# Changes to an antibody Fv against a Kazal domain protein

The target is a Kazal domain protein from the FCB group of bacteria.

Target sequence: MYLFCFTTLLGCTSNDEKVTKGCIDPNLIDENAICTEEYFPVCGCDGIVYSNACKASSAGVISYSDGICD

Starting Fv, with VH and VL each numbered sequentially: VH: QVQLVQSGGEVKKPGASVKVSCKASGYTLTNTLISWVRQAPGQGLEWMGWITDVPGGAKYAQKVQGRVSMTIDTHTSTANMELRSLRSDDTAVYYCAKWPLPTPDSPYVKPEVVWGQGTTVTVSS VL: DVVMTQSPLSLPVTLGQPASISCRSSQSLLDSNGIHKLSWFQQRPGQSPRRLIYKVSNRDSGVPDRFSGSGSGTDFTLKISRVEAEDVGVYYCMQILNYPWTFGGGTKVEIK

Predicted complex (target, then binder):
């Protein structure tokens, strides 16, 4: 997955592995979601560890894997 | 800059318990994941589990499930691992390791695993 | 458990020459995000382990660029482009896709 930064001609290249284009779907963001506070960590496609799948989904993350990010 | 300093080596008899401490300097243990890994003499590395502080959680390797407890004390910046009902095959060097944990509140972390110096636990009759 | 198999067990190398270490996992290390959760560690004699590579090919902070990783699925390789005296030690691959996290058995690199 590649990041493209359309706001600068010099800034964004394939070297920025921590930023993921297309991982966050704004239509999936749910600011009012009620999630448990249980810790079952998932690694989002954005490279961020969410404390559980509900919190990842509510942040608009389109895919995540069980466990922490590497 | 983070350093992890572990407690000193221990000699134990079978059936006893051991508690290995892992103290962070230059860093608090909030928003962190501490993994415990052991290495028997002349052998490779074996993962024992991890513990987090916020939100708190732990995961133990099945091989040691039921005999191991891990804690983090943020007031003293110390992680502890206790292994109970010791057997001779628990003789090993025990390491703590801090893993990078990018979260929504702290999304950029240095890609680095920081290791303690190791604690030798010898279990013998 | 995911079994991680390394070869060779022992790797004598000449200073300044390349070295290559193989790691094979008993199942794919590809996660649902398309990322392989495979890391490489170095343990110098008498020292704690040190992570060199994460996510197959990304160097950890402070790791020299003579270390590189490659591979996919179940087959992975660590390469040292020009071996230096300080590279002596045991190298381990590790997976964190499935619990328990597991290491390979190690490859001892030594200077001949």
């Amino acid at each position: 997955m590649y990041l493209f930064c359309f706001t600068t001609l010099l800034g964004c290249t394939s070297n920025d592995e921590k930023v993921t284009k297309g991982c966050i779907d704004p239509n999936l963001i749910d600011e009012n979601a009620i999630c448990t506070e249980e810790y079952f960590p998932v690694c989002g496609c954005d490279g961020i560890v969410y404390s559980n799948a509900c919190k990842a989904s509510s942040a608009g993350v389109i895919s995540y894997s069980d466990g922490i990010c590497d | 800059q983070v350093q992890l300093v572990q407690s000193g080596g221990e000699v134990k008899k079978p059936g006893a318990s051991v508690k290995v401490s892992c103290k962070a300097s230059g860093y608090t243990l909030t928003n962190t994941l501490i993994s415990w890994v052991r290495q028997a003499p002349g052998q490779g590395l074996e993962w024992m589990g991890w513990i987090t502080d916020v939100p708190g959680g732990a995961k133990y390797a099945q091989k040691v499930q039921g005999r191991v407890s891990m804690t983090i004390d943020t007031h003293t910046s110390t992680a502890n691992m206790e292994l109970r009902s010791l057997r001779s095959d628990d003789t090993a060097v025990y390491y703590c390791a801090k893993w990078p944990l990018p979260t929504p509140d702290s999304p950029y972390v240095k890609p680095e695993v920081v290791w303690g110096q190791g604690t030798t636990v010898t279990v013998s009759s | 458990d995911v079994v991680m198999t390394q070869s060779p067990l022992s790797l004598p190398v000449t200073l300044g020459q390349p070295a290559s270490i193989s790691c094979r996992s008993s199942q794919s290390l590809l996660d649902s995000n398309g990322i392989h959760k495979l890391s490489w560690f170095q343990q110098r004699p008498g020292q704690s382990p040190r992570r060199l590579i994460y996510k197959v090919s990304n160097r950890d902070s402070g790791v020299p660029d003579r270390f590189s990783g490659s591979g996919s699925g179940t087959d992975f390789t660590l390469k040292i482009s020009r071996v230096e005296a300080e590279d002596v030690g045991v190298y381990y691959c590790m997976q964190i896709l499935n619990y328990p996290w597991t290491f390979g058995g190690g490859t001892k690199v030594e200077i001949k």

All structures and binding effects here are computed predictions, not experimental findings.

Round 1. VH T103→Y is predicted to render the binder far less potent. The threonine, in CDR-H3, only grazes target I48 and V49. The tyrosine variant yields no reliable pose, so its contacts are unknown, but a large ring may not fit beside this target strand.

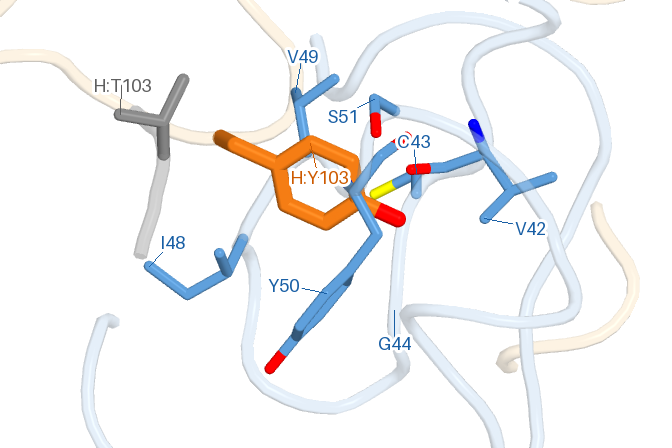
VH T103→Y laid onto the earlier pose near target I48, V49 and Y50, with the old side chain gray, the new one orange and target residues blue. Only one of the repeated predictions is pictured each time, with dashes for its possible hydrogen bonds; some don't hold up in repeat predictions, and the text doesn't count them.

Round 2. If you make VH P55→G/VH P102→R/VL I96→L, predicted binding falls sharply. Originally, VH P55 brushes target Y39, VH P102 makes a backbone-to-backbone hydrogen bond with target V49, and VL I96 rests against target I68 and D70. The variant cannot be placed with confidence, and no single change can be blamed.

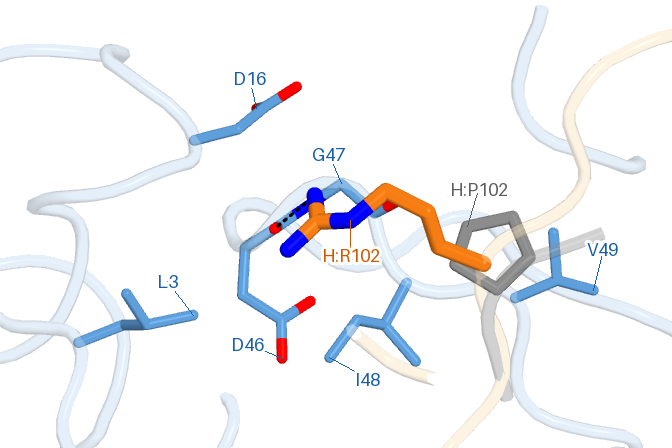
VH P102→R near target D46, G47, I48 and V49.

Round 3. VH T52→S/VH P100→N/VH P102→R seems to help modelled binding, and becomes the running best. VH S52 still touches target Y39, and VH position 100 has no steady contact either way. VH R102 keeps the backbone bond to target V49 and adds packing against I48, as a long side chain can. VH W99 now reaches target I68, while target D70 loses its hydrogen bond with VL S39 and salt bridge with VL R51. Credit belongs to the set, but arginine at VH 102 is evidently tolerated here.

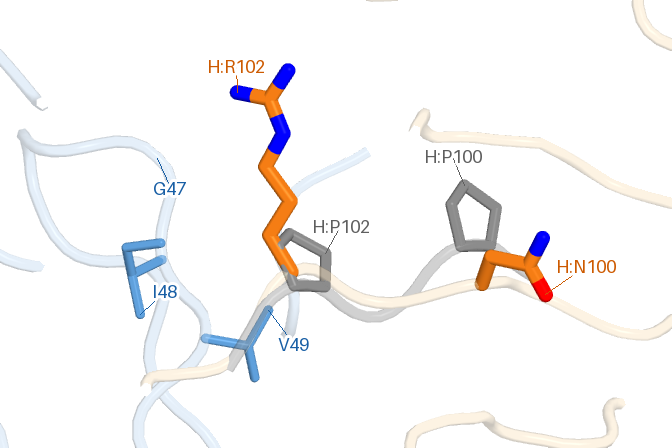
VH P100→N/VH P102→R with target G47, I48 and V49.

Round 4. For VL S32→G/VL S39→V/VL L97→I, the predicted call is weakened binding relative to the running best. VL S32, in CDR-L1, hydrogen-bonds with target S63 and the Y64 backbone, whereas glycine merely skims S63 and S65. The other two positions have little contact before or after. The VL K37 bond to target S65 and VH P55 packing against Y39 also disappear. A loosened CDR-L1 network is a plausible cause.

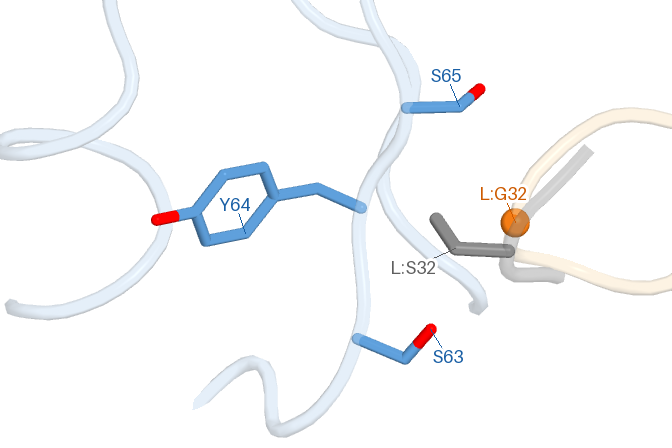
VL S32→G beside target S63, Y64 and S65.

Round 5. VH L101→I/VH P104→V/VL S32→W is computed to give much weaker binding. VH I101 retains the leucine's contacts with target V49 and I68, but VH V104 keeps only Y50 of the proline's I48 and Y50. VL W32 leans on target S65 and gives up the bond to the Y64 backbone. VL D31 and K37 lose their hydrogen bonds to S65, and VL I96 leaves target I68. Bulk may disturb this polar patch, though the changes are not separated.

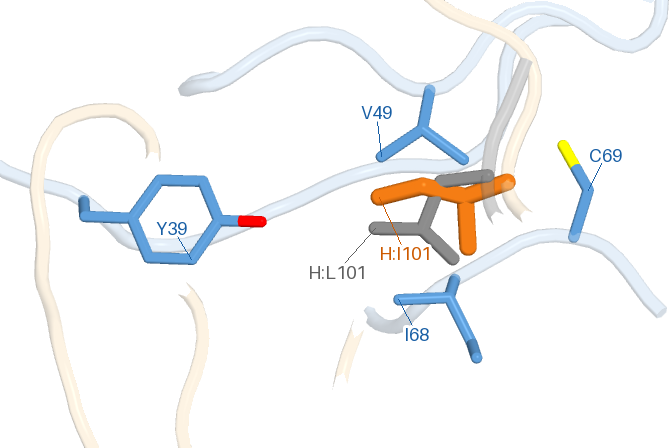
VH L101→I among target Y39, V49, I68 and C69.

Round 6. VH R102→W renders the binder far less potent in the prediction. Arginine lies along target I48 while its backbone pairs with V49; tryptophan gives no dependable pose. Since both proline and arginine are accommodated, the broad, rigid indole may be the wrong shape for this strand edge.

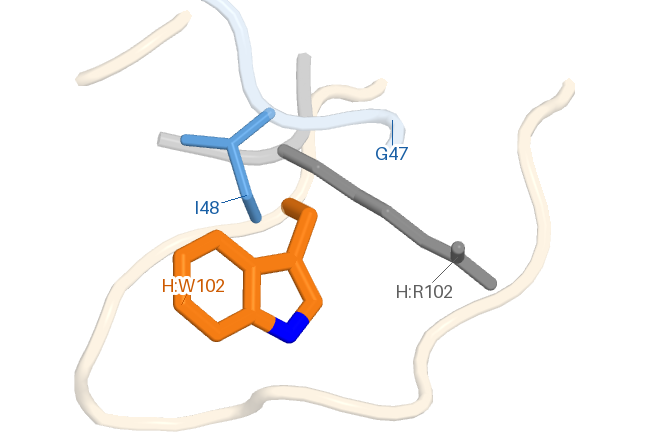
VH R102→W laid onto the earlier pose beside target G47 and I48.

Round 7. If you make VH P104→W/VL S39→Y/VL W101→E, expected binding drops steeply. VH P104 sits against target I48 and Y50, VL S39 lies at the fringe of D70, and VL W101 covers I68. No trustworthy pose emerges afterwards. Crowding by the new rings or a charge beside hydrophobic I68 could each be responsible.

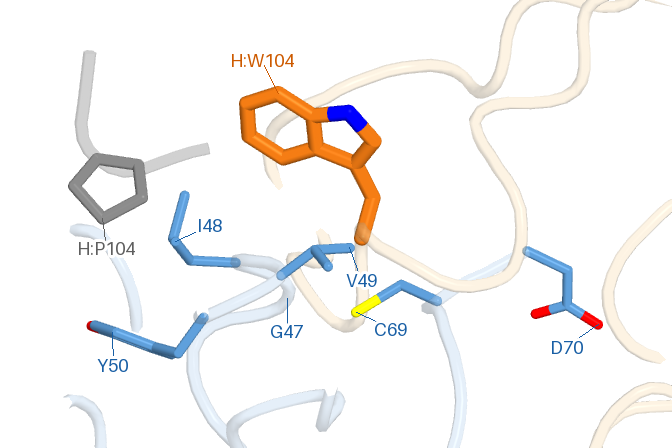
VH P104→W laid onto the earlier pose near target I48, V49 and Y50.

Round 8. VH L29→F appears to help predicted binding and joins the running best. Neither residue at this CDR-H1 position steadily touches the target, so contacts do not explain the gain. Phenylalanine is common here in antibodies and may support the loop from within.

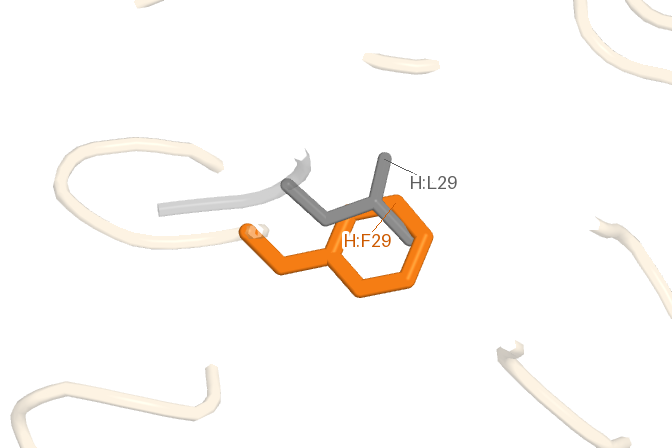
VH L29→F, with no target residue close enough to draw.

Round 9. With VH S52→D/VH G57→R/VL N33→R, modelled binding is greatly weakened relative to the running best. VH D52 adds a hydrogen bond to target Y39, and VH R57 presses against it more than glycine does, but VH P55 loses Y39 and S51. VL N33 bonds to the target's C43 backbone and S63; arginine spreads across C43, G44, C45 and Y64 without those bonds. VL S32 also loses its bond to S63. The added contacts apparently fail to offset the lost ones.

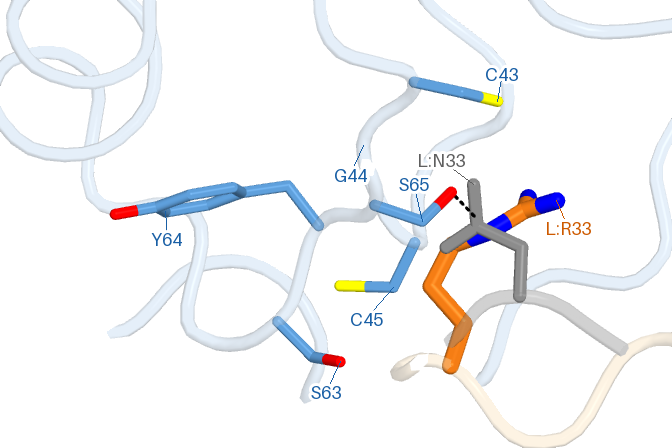
VL N33→R near target C43, G44, C45, S63 and Y64.

Round 10. The computation for VH W50→F gives weaker binding. The CDR-H2 tryptophan spans target Y39 and P41, whereas the smaller phenylalanine hardly reaches Y39. VH S52 gains a hydrogen bond to Y39, but this seems a poor trade for the indole's broad surface.

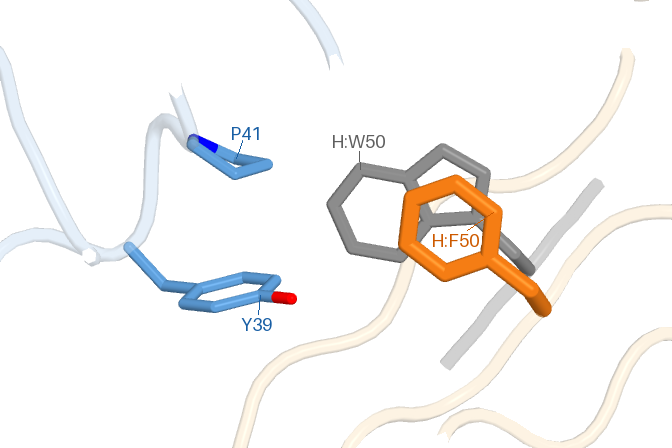
VH W50→F beside target Y39 and P41.

Round 11. VL N33→R/VL L97→V/VL Y99→H is predicted to make the binder much less potent. VL R33 now bonds to the target's G44 backbone and S65, replacing the asparagine's bonds to C43 and S63, and VL S32 again loses S63. VL position 97 stays out of steady contact, and VL H99 drops the tyrosine's faint touch on target G67. Both variants carrying VL R33 fare badly, suggesting that a short amide suits this site, although neither isolates it.

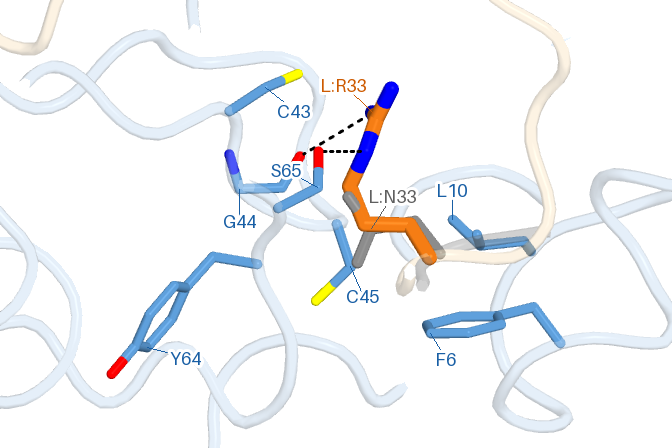
VL N33→R near target C43, G44, Y64 and S65, with the old binder laid onto the new pose.

Round 12. If you make VL L97→F, computed binding goes down sharply. Neither side chain has a steady target contact, leaving the loss unexplained at the interface. The ring might disturb CDR-L3 or neighbouring CDR-L1.

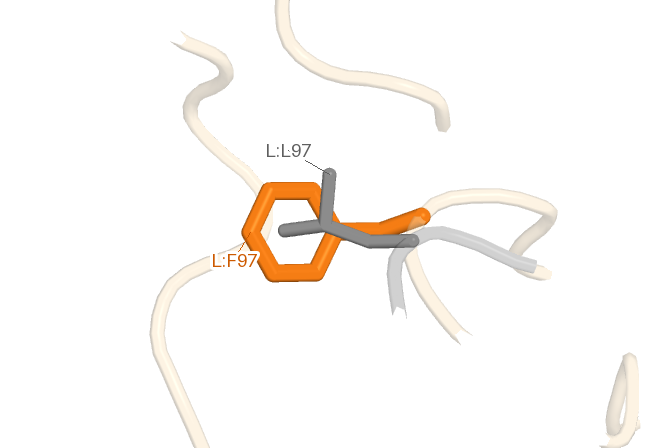
VL L97→F, with no target residue near enough to show.

Round 13. VH P55→S/VH Y108→N/VL I35→N looks helpful for predicted binding, and all three are carried forward. VH S55 trades the proline's packing against target Y39 and S51 for a hydrogen bond to the E37 backbone. The other two positions have no steady contact before or after. VH V54 now meets target Y39, VH W99 reaches D70, and VL S32 settles against S65 while losing its Y64 bond. CDR-H2 may be better seated, but the gain cannot be assigned to one change.

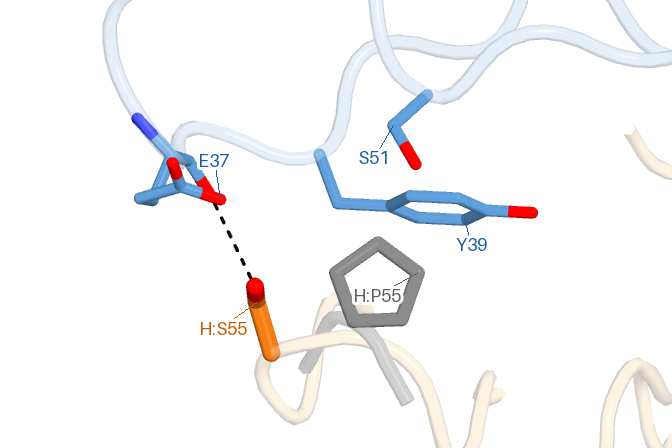
VH P55→S near target E37, Y39 and S51.

Round 14. For VH G57→D, predicted binding is about unchanged, and the running best keeps glycine. Aspartate lies against target Y39, which glycine only brushes. VH S55 shifts from its E37 bond to packing against Y39, and VH W99 loses target D70. Gains and losses seem to cancel.

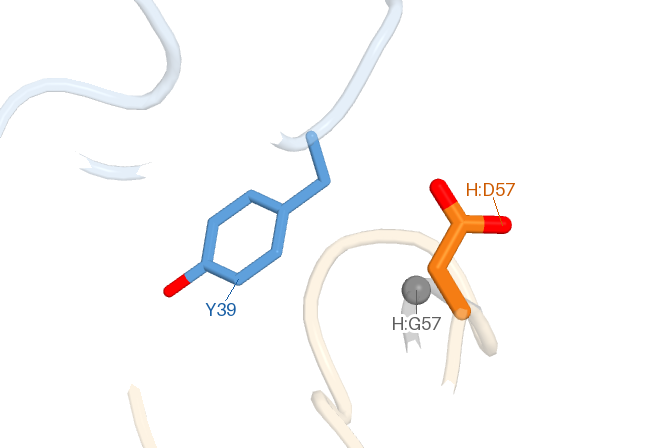
VH G57→D beside target Y39.

Round 15. VH S52→Y/VH S55→Y/VH T103→F is computed to give far weaker binding. VH Y52 contacts target Y39 as serine does, VH Y55 swaps the E37 bond for packing against Y39 and S51, and VH F103 rests more firmly on V49 than threonine. However, VH V54 leaves Y39, and VH R102 loses hydrogen bonds that the running best makes to the target's D46 and G47 backbone. The rings may displace their neighbours, consistent with round 1.

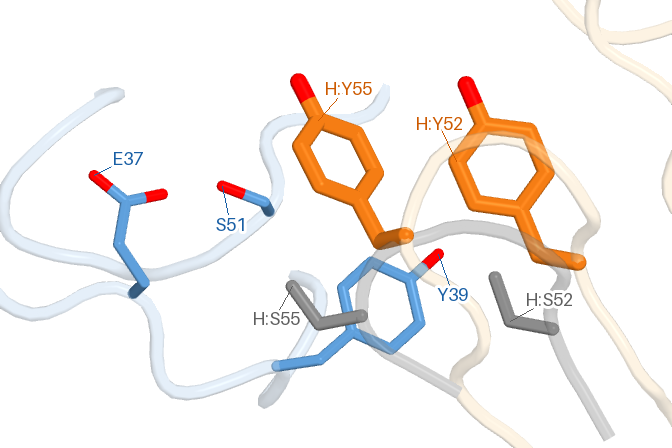
VH S52→Y/VH S55→Y near target E37, Y39 and S51.

Round 16. VH L101→G/VH P107→Q/VL Y54→Q leaves the binder much less potent by prediction. Beforehand, VH L101 bridges target V49 and I68, VH P107 grazes I48, and framework VL Y54 lies against D70. The variant has no credible pose. Removing the leucine's hydrophobic bridge is a likely contributor, though it is not tested alone.

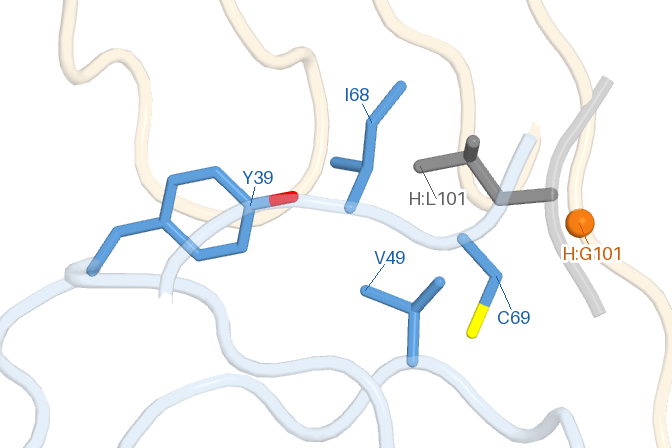
VH L101→G laid onto the earlier pose near target V49 and I68.

The best design overall comes from round 13 and carries VH L29→F/VH T52→S/VH P55→S/VH P100→N/VH P102→R/VH Y108→N/VL I35→N. It is predicted to bind far better than the start, with a confidently modelled interface.

Final sequence: VH: QVQLVQSGGEVKKPGASVKVSCKASGYTFTNTLISWVRQAPGQGLEWMGWISDVSGGAKYAQKVQGRVSMTIDTHTSTANMELRSLRSDDTAVYYCAKWNLRTPDSPNVKPEVVWGQGTTVTVSS VL: DVVMTQSPLSLPVTLGQPASISCRSSQSLLDSNGNHKLSWFQQRPGQSPRRLIYKVSNRDSGVPDRFSGSGSGTDFTLKISRVEAEDVGVYYCMQILNYPWTFGGGTKVEIK

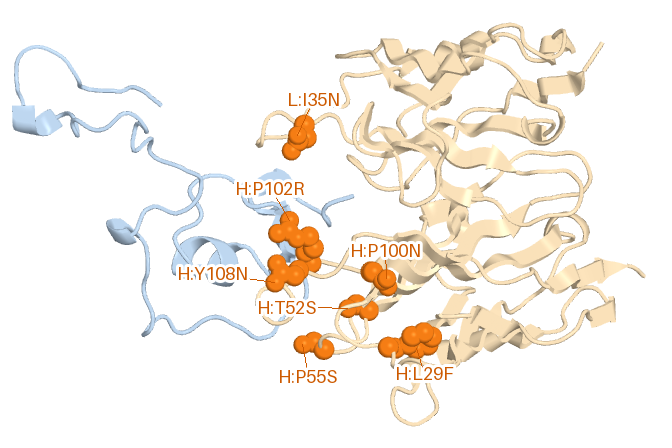
The final complex, with the target pale blue, the binder pale orange and side chains that differ from the start as orange spheres.

The predictions favor hydrophobic cover for target I68, supplied by VH L33, W99 and L101 and VL I96 and W101. Along target D46 to Y50, they favor CDR-H3 backbone pairing with V49, arginine at VH 102, a small residue at VH 103 and proline at VH 104. Target Y39 and P41 prefer tryptophan to phenylalanine at VH 50, with serines at VH 52 and 55 in the best design.

Target C43, G44 and S63 to S65 appear to want the hydrogen bonds of short, polar VL D31, S32 and N33, supported by VL K37. Target D70 is flanked by VL Y54 and K55, and its original salt bridge appears dispensable. Away from the interface, the predictions favor phenylalanine at VH 29 and leucine at VL 97. They argue against aromatic rings at VH 102, VH 103 and VL 97 and, less certainly, against arginine at VL 33 or any added bulk that costs existing hydrogen bonds.